# Substitutions in a minibinder against an SGNH hydrolase domain

The target was an SGNH hydrolase domain-containing protein from Enterobacteriaceae, possibly represented by just one domain. Its site spanned exposed strands, neighboring helices and several loops, mixing hydrophobic and charged side chains. The 77-residue binder had an extended N-terminal segment followed by two helices. All structures and outcomes here were computed, and none came from an experiment.

Target sequence: MFVWGDSHGAEISYALSKLTSVYTATYSACPPVVGFTSTERPECQAHNMRVLDFILNNKKIKNVVLAANYNKYEGDEKYSGFVKGFENTVKKLTDGGKRVTVLDQIPSPGVNVPNDLANAKFIVNKSFAYDDTTFKKIEFENGVNIFHFEKYLCDRDSCSMMYENYPVLFDDNHLSLTVAKIMAPHIYEMISDNRKENERF

Starting binder: MRLKKKKKVEHFIDDDEKEELKERLKQLEGYIKSFKKFIEKVEKNGDDDEDAQKQVKIRELMMPAIREDMEFLEDIL

Backbone model:
């Protein structure tokens, strides 16, 4: 299993490593997209080309998990080519015989979750609107698995800052490790069930 | 297919990202201190108020999760 992402792949990769062998390439503010350019991360494109070549030339890598903070990369002049580049990257992976699982947008309230909770006189679980605006623009081929964080962290379009009694994020956008460890078995089951079906045929 | 558990996470971190993660680690340490201070204050005052005790319990349940995030950040730094 190979986890390829920006910084949103780091917690999930760590959590998945408790369940299976994981290779990882995560680079902050550099999403798993060939043809993406960033003035913030000038080396992003070269890094992504190297990661793609490594994955495609390694026959032992059969499953690729993609993670990104999708909403970061649209509507900002620093970034170019995200949506179409993401679609093309997935296609290159599937054409290369890889099974692709895409993690969707981690729900974010636009505030630092632990700080907001810690500074409250009375800590309560707060709700906020799910924003998957950028993720919705990406079109996927048949056979691409999509993992939906919102199925666990939201009730329809209303998401929560706490899962049970745990902060969902450890800042304003990164998944907490505790919640990542809760999500990882579900991600792994999605990948494992597809493998069992394919092996039977 | 074989399931193997490994504690190896390879994350590419540049110097700017290291500085951001150190700042976040410091913030998480501050939240733990704030929670401990609240719990000590409620205990010292002998406050038996139901809402005060619920707020102690919430903080006690949250601290282990915050400590896991601190451990993760320390491991990748």

Each candidate was made from, and compared with, the best design so far. Substitutions always refer to the binder.

## F72->Q/L73->R

F72->Q/L73->R, in helix 2, ranked about level with the starting design and was not kept. F72 had packed against target A10, E11, Y14 and L177. Glutamine retained the last two and hydrogen-bonded to Y14, while R73 added a salt bridge to target E11. The pose shifted, and new polar contacts may have offset lost packing.

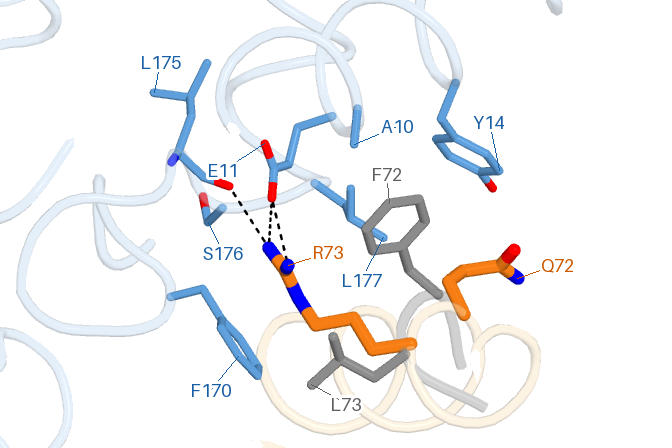
F72->Q/L73->R near target E11, Y14, F170 and L177, with old side chains gray, new ones orange and target residues blue. Each close-up shows one of several predicted models, with close polar atoms joined by dashes; the text goes by what most predictions agree on, which may be fewer bonds.

## E10->V/A65->E

E10->V/A65->E ranked worse. Loop residue E10 had only grazed the target, whereas A65 in helix 2 had rested against target Y166. A long, charged glutamate might fit poorly there, but the candidate gave no reliable pose to check.

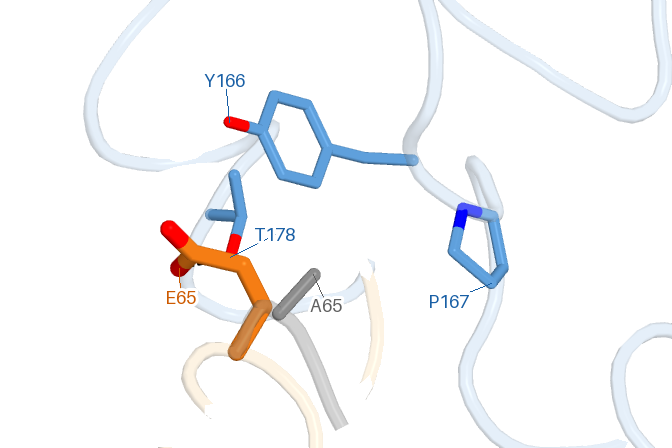
A65->E beside target Y166, P167 and T178.

## R59->W/D69->E

Predicted binding was weaker with R59->W/D69->E, both in helix 2. Tryptophan reached target A118 but lacked arginine's hydrogen bond to the target A120 backbone and its packing against I123. In a shifted pose, the longer E69 brought negative charge close to target E11. Either change could have been costly.

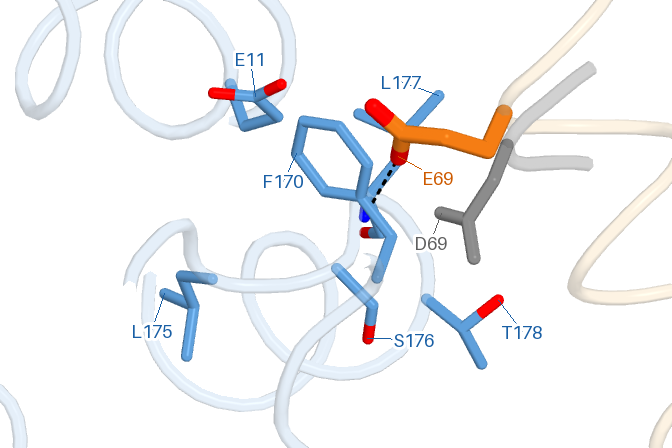
D69->E among target E11, F170, S176 and L177.

## E17->Y/Q55->L

E17->Y/Q55->L was predicted to destabilize the complex. E17 in helix 1 had touched target S28. Q55 in helix 2 had packed against target F122 and I123 and hydrogen-bonded to the I123 backbone, which a leucine side chain cannot do. Without a dependable pose, that explanation remained tentative.

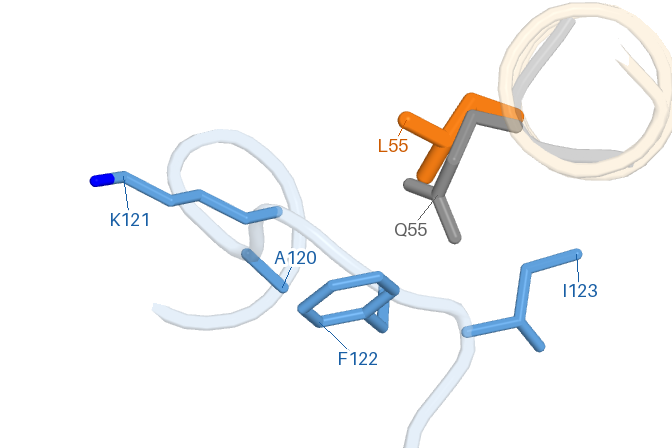
Q55->L beside target F122 and I123.

## K6->G/M62->I

K6->G/M62->I left predicted binding essentially unchanged, so the starting design stood. Strand position 6 hardly met the target either way. In helix 2, isoleucine kept methionine's contacts with target L117 and P167 and exchanged I123 for P114 and M162 as the pose moved. This patch apparently accepted another sizable hydrophobic residue.

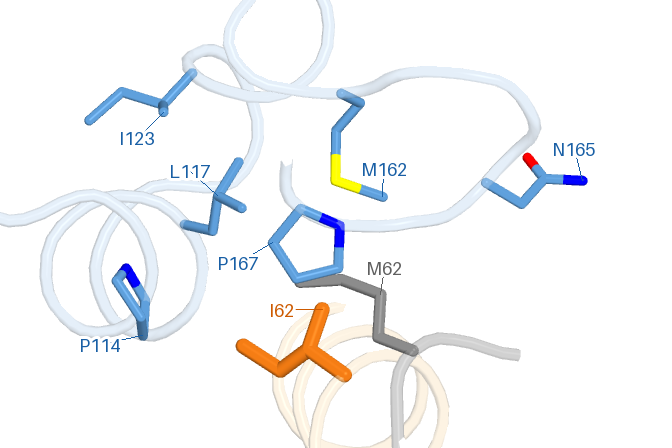
M62->I among target P114, L117, I123, M162 and P167.

## L3->S/F12->H

L3->S/F12->H ranked far better and became the best design so far. Both positions lay in N-terminal loops, and residue 3 had no stable target contact before or after. H12 traded phenylalanine's packing against target A25 and H47 for Y27, kept its backbone hydrogen bond with T26 and added one with S28. Extended backbone pairing plausibly helped, although neither substitution was tested alone.

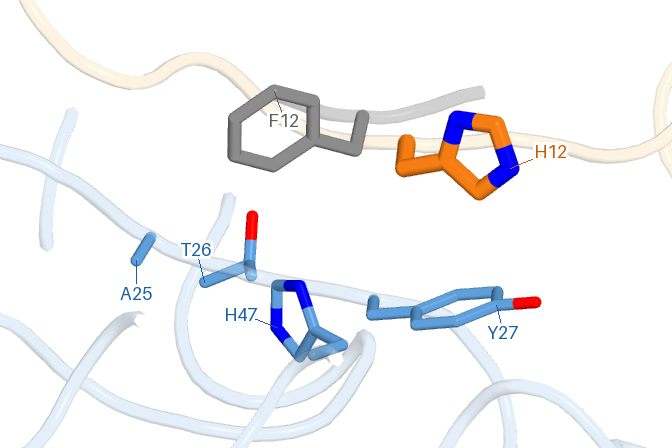
F12->H near target A25, T26, Y27 and H47.

## V9->S/D69->I

V9->S/D69->I was predicted to bind much more weakly. Loop residue V9 had packed against target T24, while D69 had lain against target F170 and S176 and hydrogen-bonded to the L177 backbone. Isoleucine's side chain cannot accept such a bond, a possible cause, though no trustworthy pose emerged.

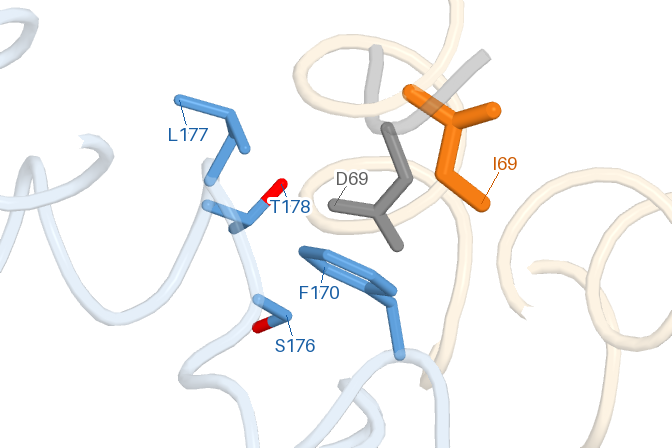
D69->I, laid onto the earlier design's pose, near target F170, S176 and L177.

## M62->T/F72->H

The candidate with M62->T/F72->H ranked worse. Methionine had reached target L117, I123, M162 and P167, but the shorter threonine touched only P167. H72 gained a hydrogen bond to target E11 while losing A10 and Y14. Thinner packing at both helix 2 positions probably outweighed that bond.

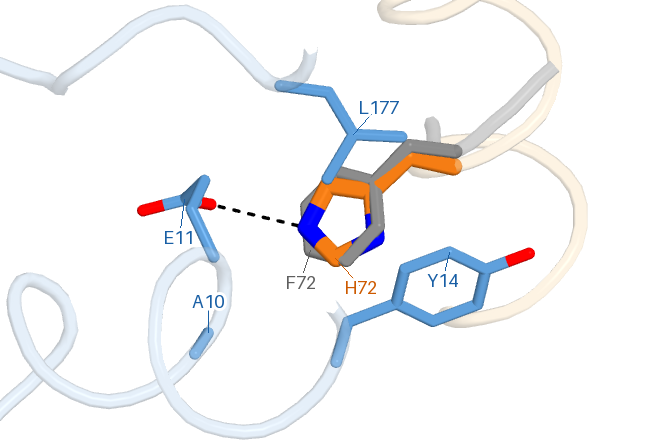
F72->H among target A10, E11, Y14 and L177.

## S3->N/Y31->A/Q55->R/F72->H

S3->N/Y31->A/Q55->R/F72->H was predicted to diminish binding sharply. Y31 in helix 1 had covered target P114, N115 and A118 and hydrogen-bonded to N115; alanine retained only P114. R55 lost both the packing and the hydrogen bond at target I123, H72 again lost target A10 and Y14, and N3 merely brushed target Y23. The cost may have been spread across several patches.

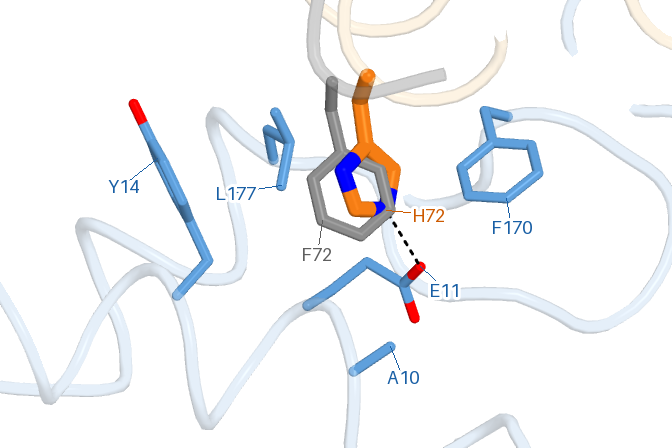
F72->H near target A10, E11, Y14, F170 and L177.

## K6->L/A65->S

K6->L/A65->S was predicted to boost binding, and both substitutions were carried forward. K6 had made no lasting contact, whereas leucine packed against hydrophobic target V51 and F54. S65 exchanged alanine's contact with target Y166 for a hydrogen bond to T178, while binder E68 lost its own bond to that threonine. Either the new packing or the small hydroxyl could have supplied the gain.

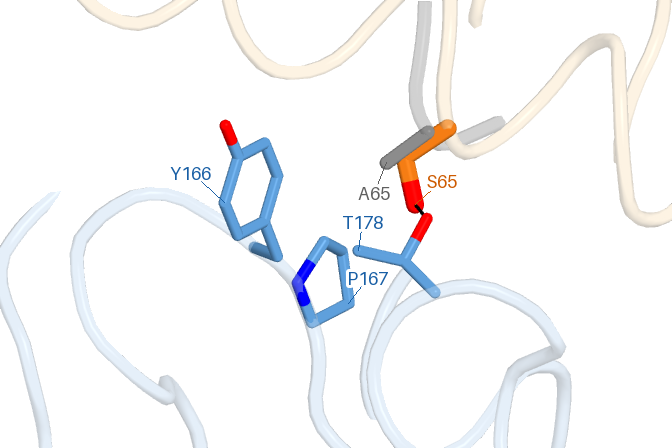
A65->S beside target Y166, P167 and T178.

## K8->H/V9->H/D14->Y/Y31->K

Predicted binding was far weaker with K8->H/V9->H/D14->Y/Y31->K. The pose shifted, and strand residue 8 lost its backbone pairing with target T24, although H9 packed there. Tyrosine at loop position 14 gave up a salt bridge with target R41 for hydrogen bonds to H47 and R50. K31, like alanine before it, touched only target P114. Disrupted pairing and the missing Y31 ring were both plausible causes.

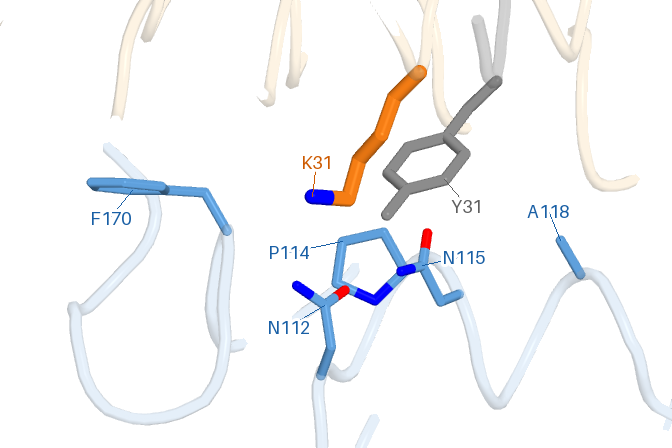
Y31->K near target N112, P114, N115 and A118.

## K5->N/E10->F/S34->T/P64->K

K5->N/E10->F/S34->T/P64->K ranked better and became the best design so far. F10 gave up glutamate's salt bridge with target R50 to pack against R50, V51 and F54, a surface suited to an aromatic ring. Binder L6 now lay by target S13, Y14 and V22 instead. Two previously unengaged positions made contact: loop residue N5 hydrogen-bonded to the target S17 and V22 backbones, and T34 in helix 1 touched target A118. K64 stayed clear of the target, and the gain could not be assigned to one substitution.

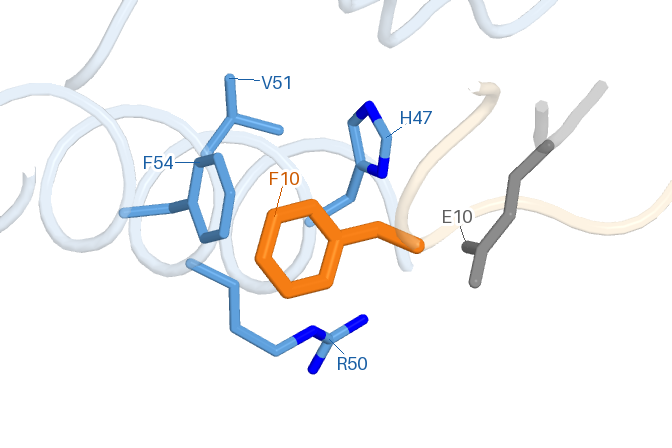
E10->F near target R50, V51 and F54, with the old binder laid onto the new pose.

## S3->L/S65->Y

S3->L/S65->Y was predicted to destabilize the complex severely. By this stage S3 hydrogen-bonded to target S17, and leucine lost that bond while still touching target Y14. Y65 packed against target Y166 and T178 but lacked serine's hydrogen bond. Both positions may have been better served by a small hydroxyl-bearing side chain.

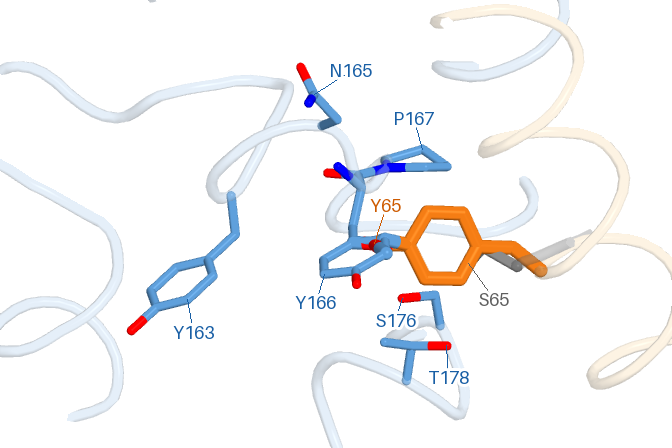
S65->Y among target Y166, P167 and T178.

## M1->I/R2->E/Y31->W/F72->L

M1->I/R2->E/Y31->W/F72->L ranked far worse. I1 loosened the N-terminal contact with target Y14, and residue 2 remained peripheral. W31 lost target A118 and hydrogen-bonded to N115 instead of N112, while L72 lost target A10. These modest changes did not clearly account for so large a decline.

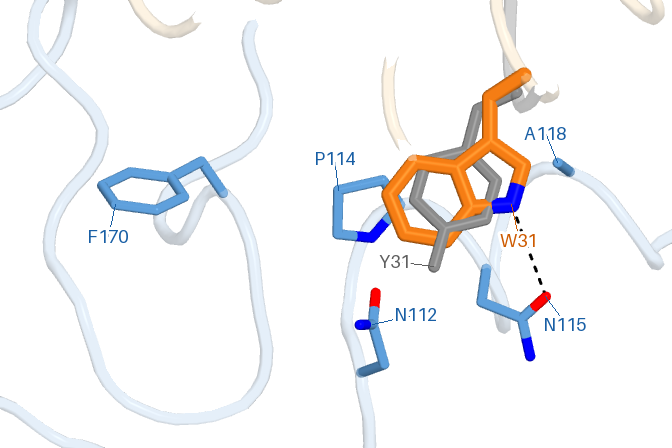
Y31->W near target N112, P114, N115 and A118.

## D69->G/L73->P

With D69->G/L73->P, the binder was predicted to bind far more weakly. Glycine lost the hydrogen bond to the target L177 backbone and scarcely reached F170, while proline abandoned leucine's contact with F170. Both residues also tend to disrupt helices, so the end of helix 2 may have loosened.

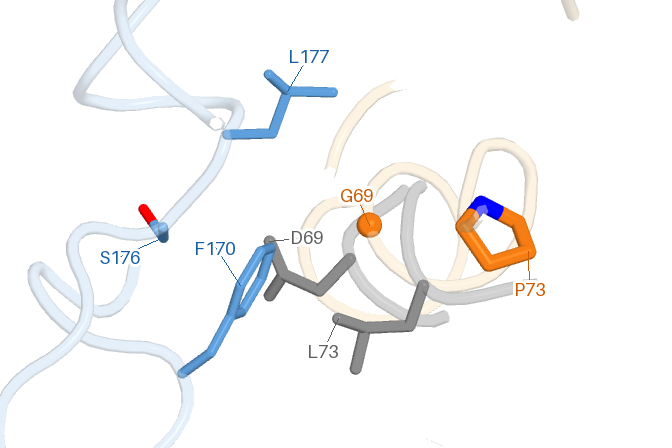
D69->G/L73->P beside target F170, S176 and L177.

## M62->L/E68->L

M62->L/E68->L made little difference to the ranking and was not adopted. L62 kept target L117 and P167 but lost I123 and M162. L68 gave up a hydrogen bond to target T178 and a salt bridge with K181, suggesting that these polar contacts of helix 2 were dispensable.

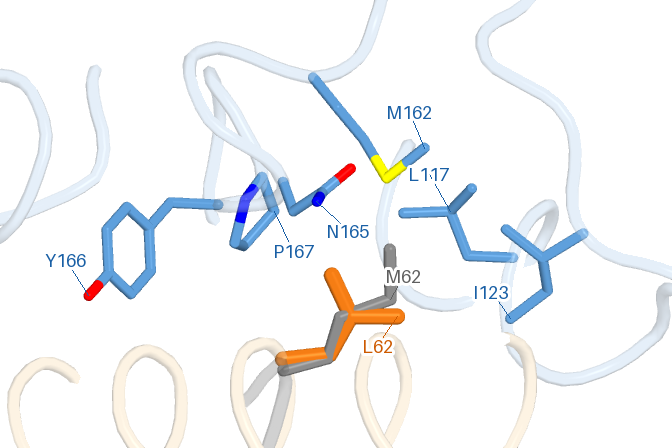
M62->L among target L117, I123, M162 and P167.

## E20->D/R59->F

E20->D/R59->F was predicted to diminish binding greatly. E20 in helix 1 had only skimmed the target, and aspartate made no persistent contact. F59 still packed against target I123 but, like tryptophan earlier, lacked the hydrogen bond to the A120 backbone. That shared loss suggested a role for arginine, although it was never replaced alone.

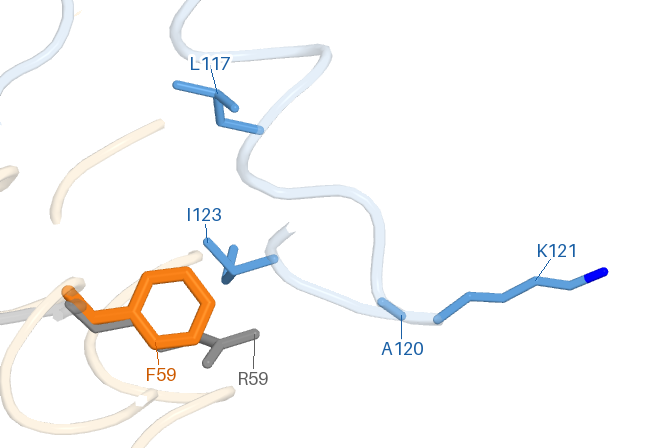
R59->F beside target L117, A120 and I123.

## The resulting design

The best design overall carried L3->S/K5->N/K6->L/E10->F/F12->H/S34->T/P64->K/A65->S. It ranked far better than the start, and its interface was predicted with confidence.

Final binder: MRSKNLKKVFHHIDDDEKEELKERLKQLEGYIKTFKKFIEKVEKNGDDDEDAQKQVKIRELMMKSIREDMEFLEDIL

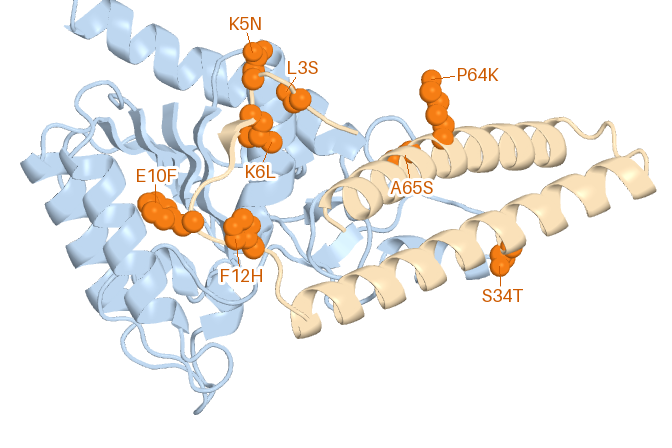
The final complex, with the target pale blue, the binder pale orange and side chains that differ from the start as orange spheres.

## What the target wants from a binder

The predictions favored an N-terminal segment pairing its backbone with target V22 and T24. Polar S3 and N5 engaged target S17, while hydrophobic L6 and F10 covered the surfaces around target Y14 and F54. H12 arrived with the largest gain, although it was not among the final design's main contacts.

In helix 1, the favored design placed R24 against target D171 and Y31 across target N112, P114, N115 and A118. In helix 2, it used Q55, R59 and D69 to hydrogen-bond with exposed target backbone. Position 62 suited a sizable hydrophobic side chain and position 65 a small one such as serine. F72 and L73 packed near target Y14 and F170, though a glutamine and arginine pair ranked similarly, and E68 appeared replaceable.

Because substitutions came in groups, the warnings apply to combinations. The predictions disfavored candidates that replaced Y31, Q55 or D69, put aromatic residues at 59, shortened 62 to threonine, enlarged 65, or introduced glycine and proline into helix 2.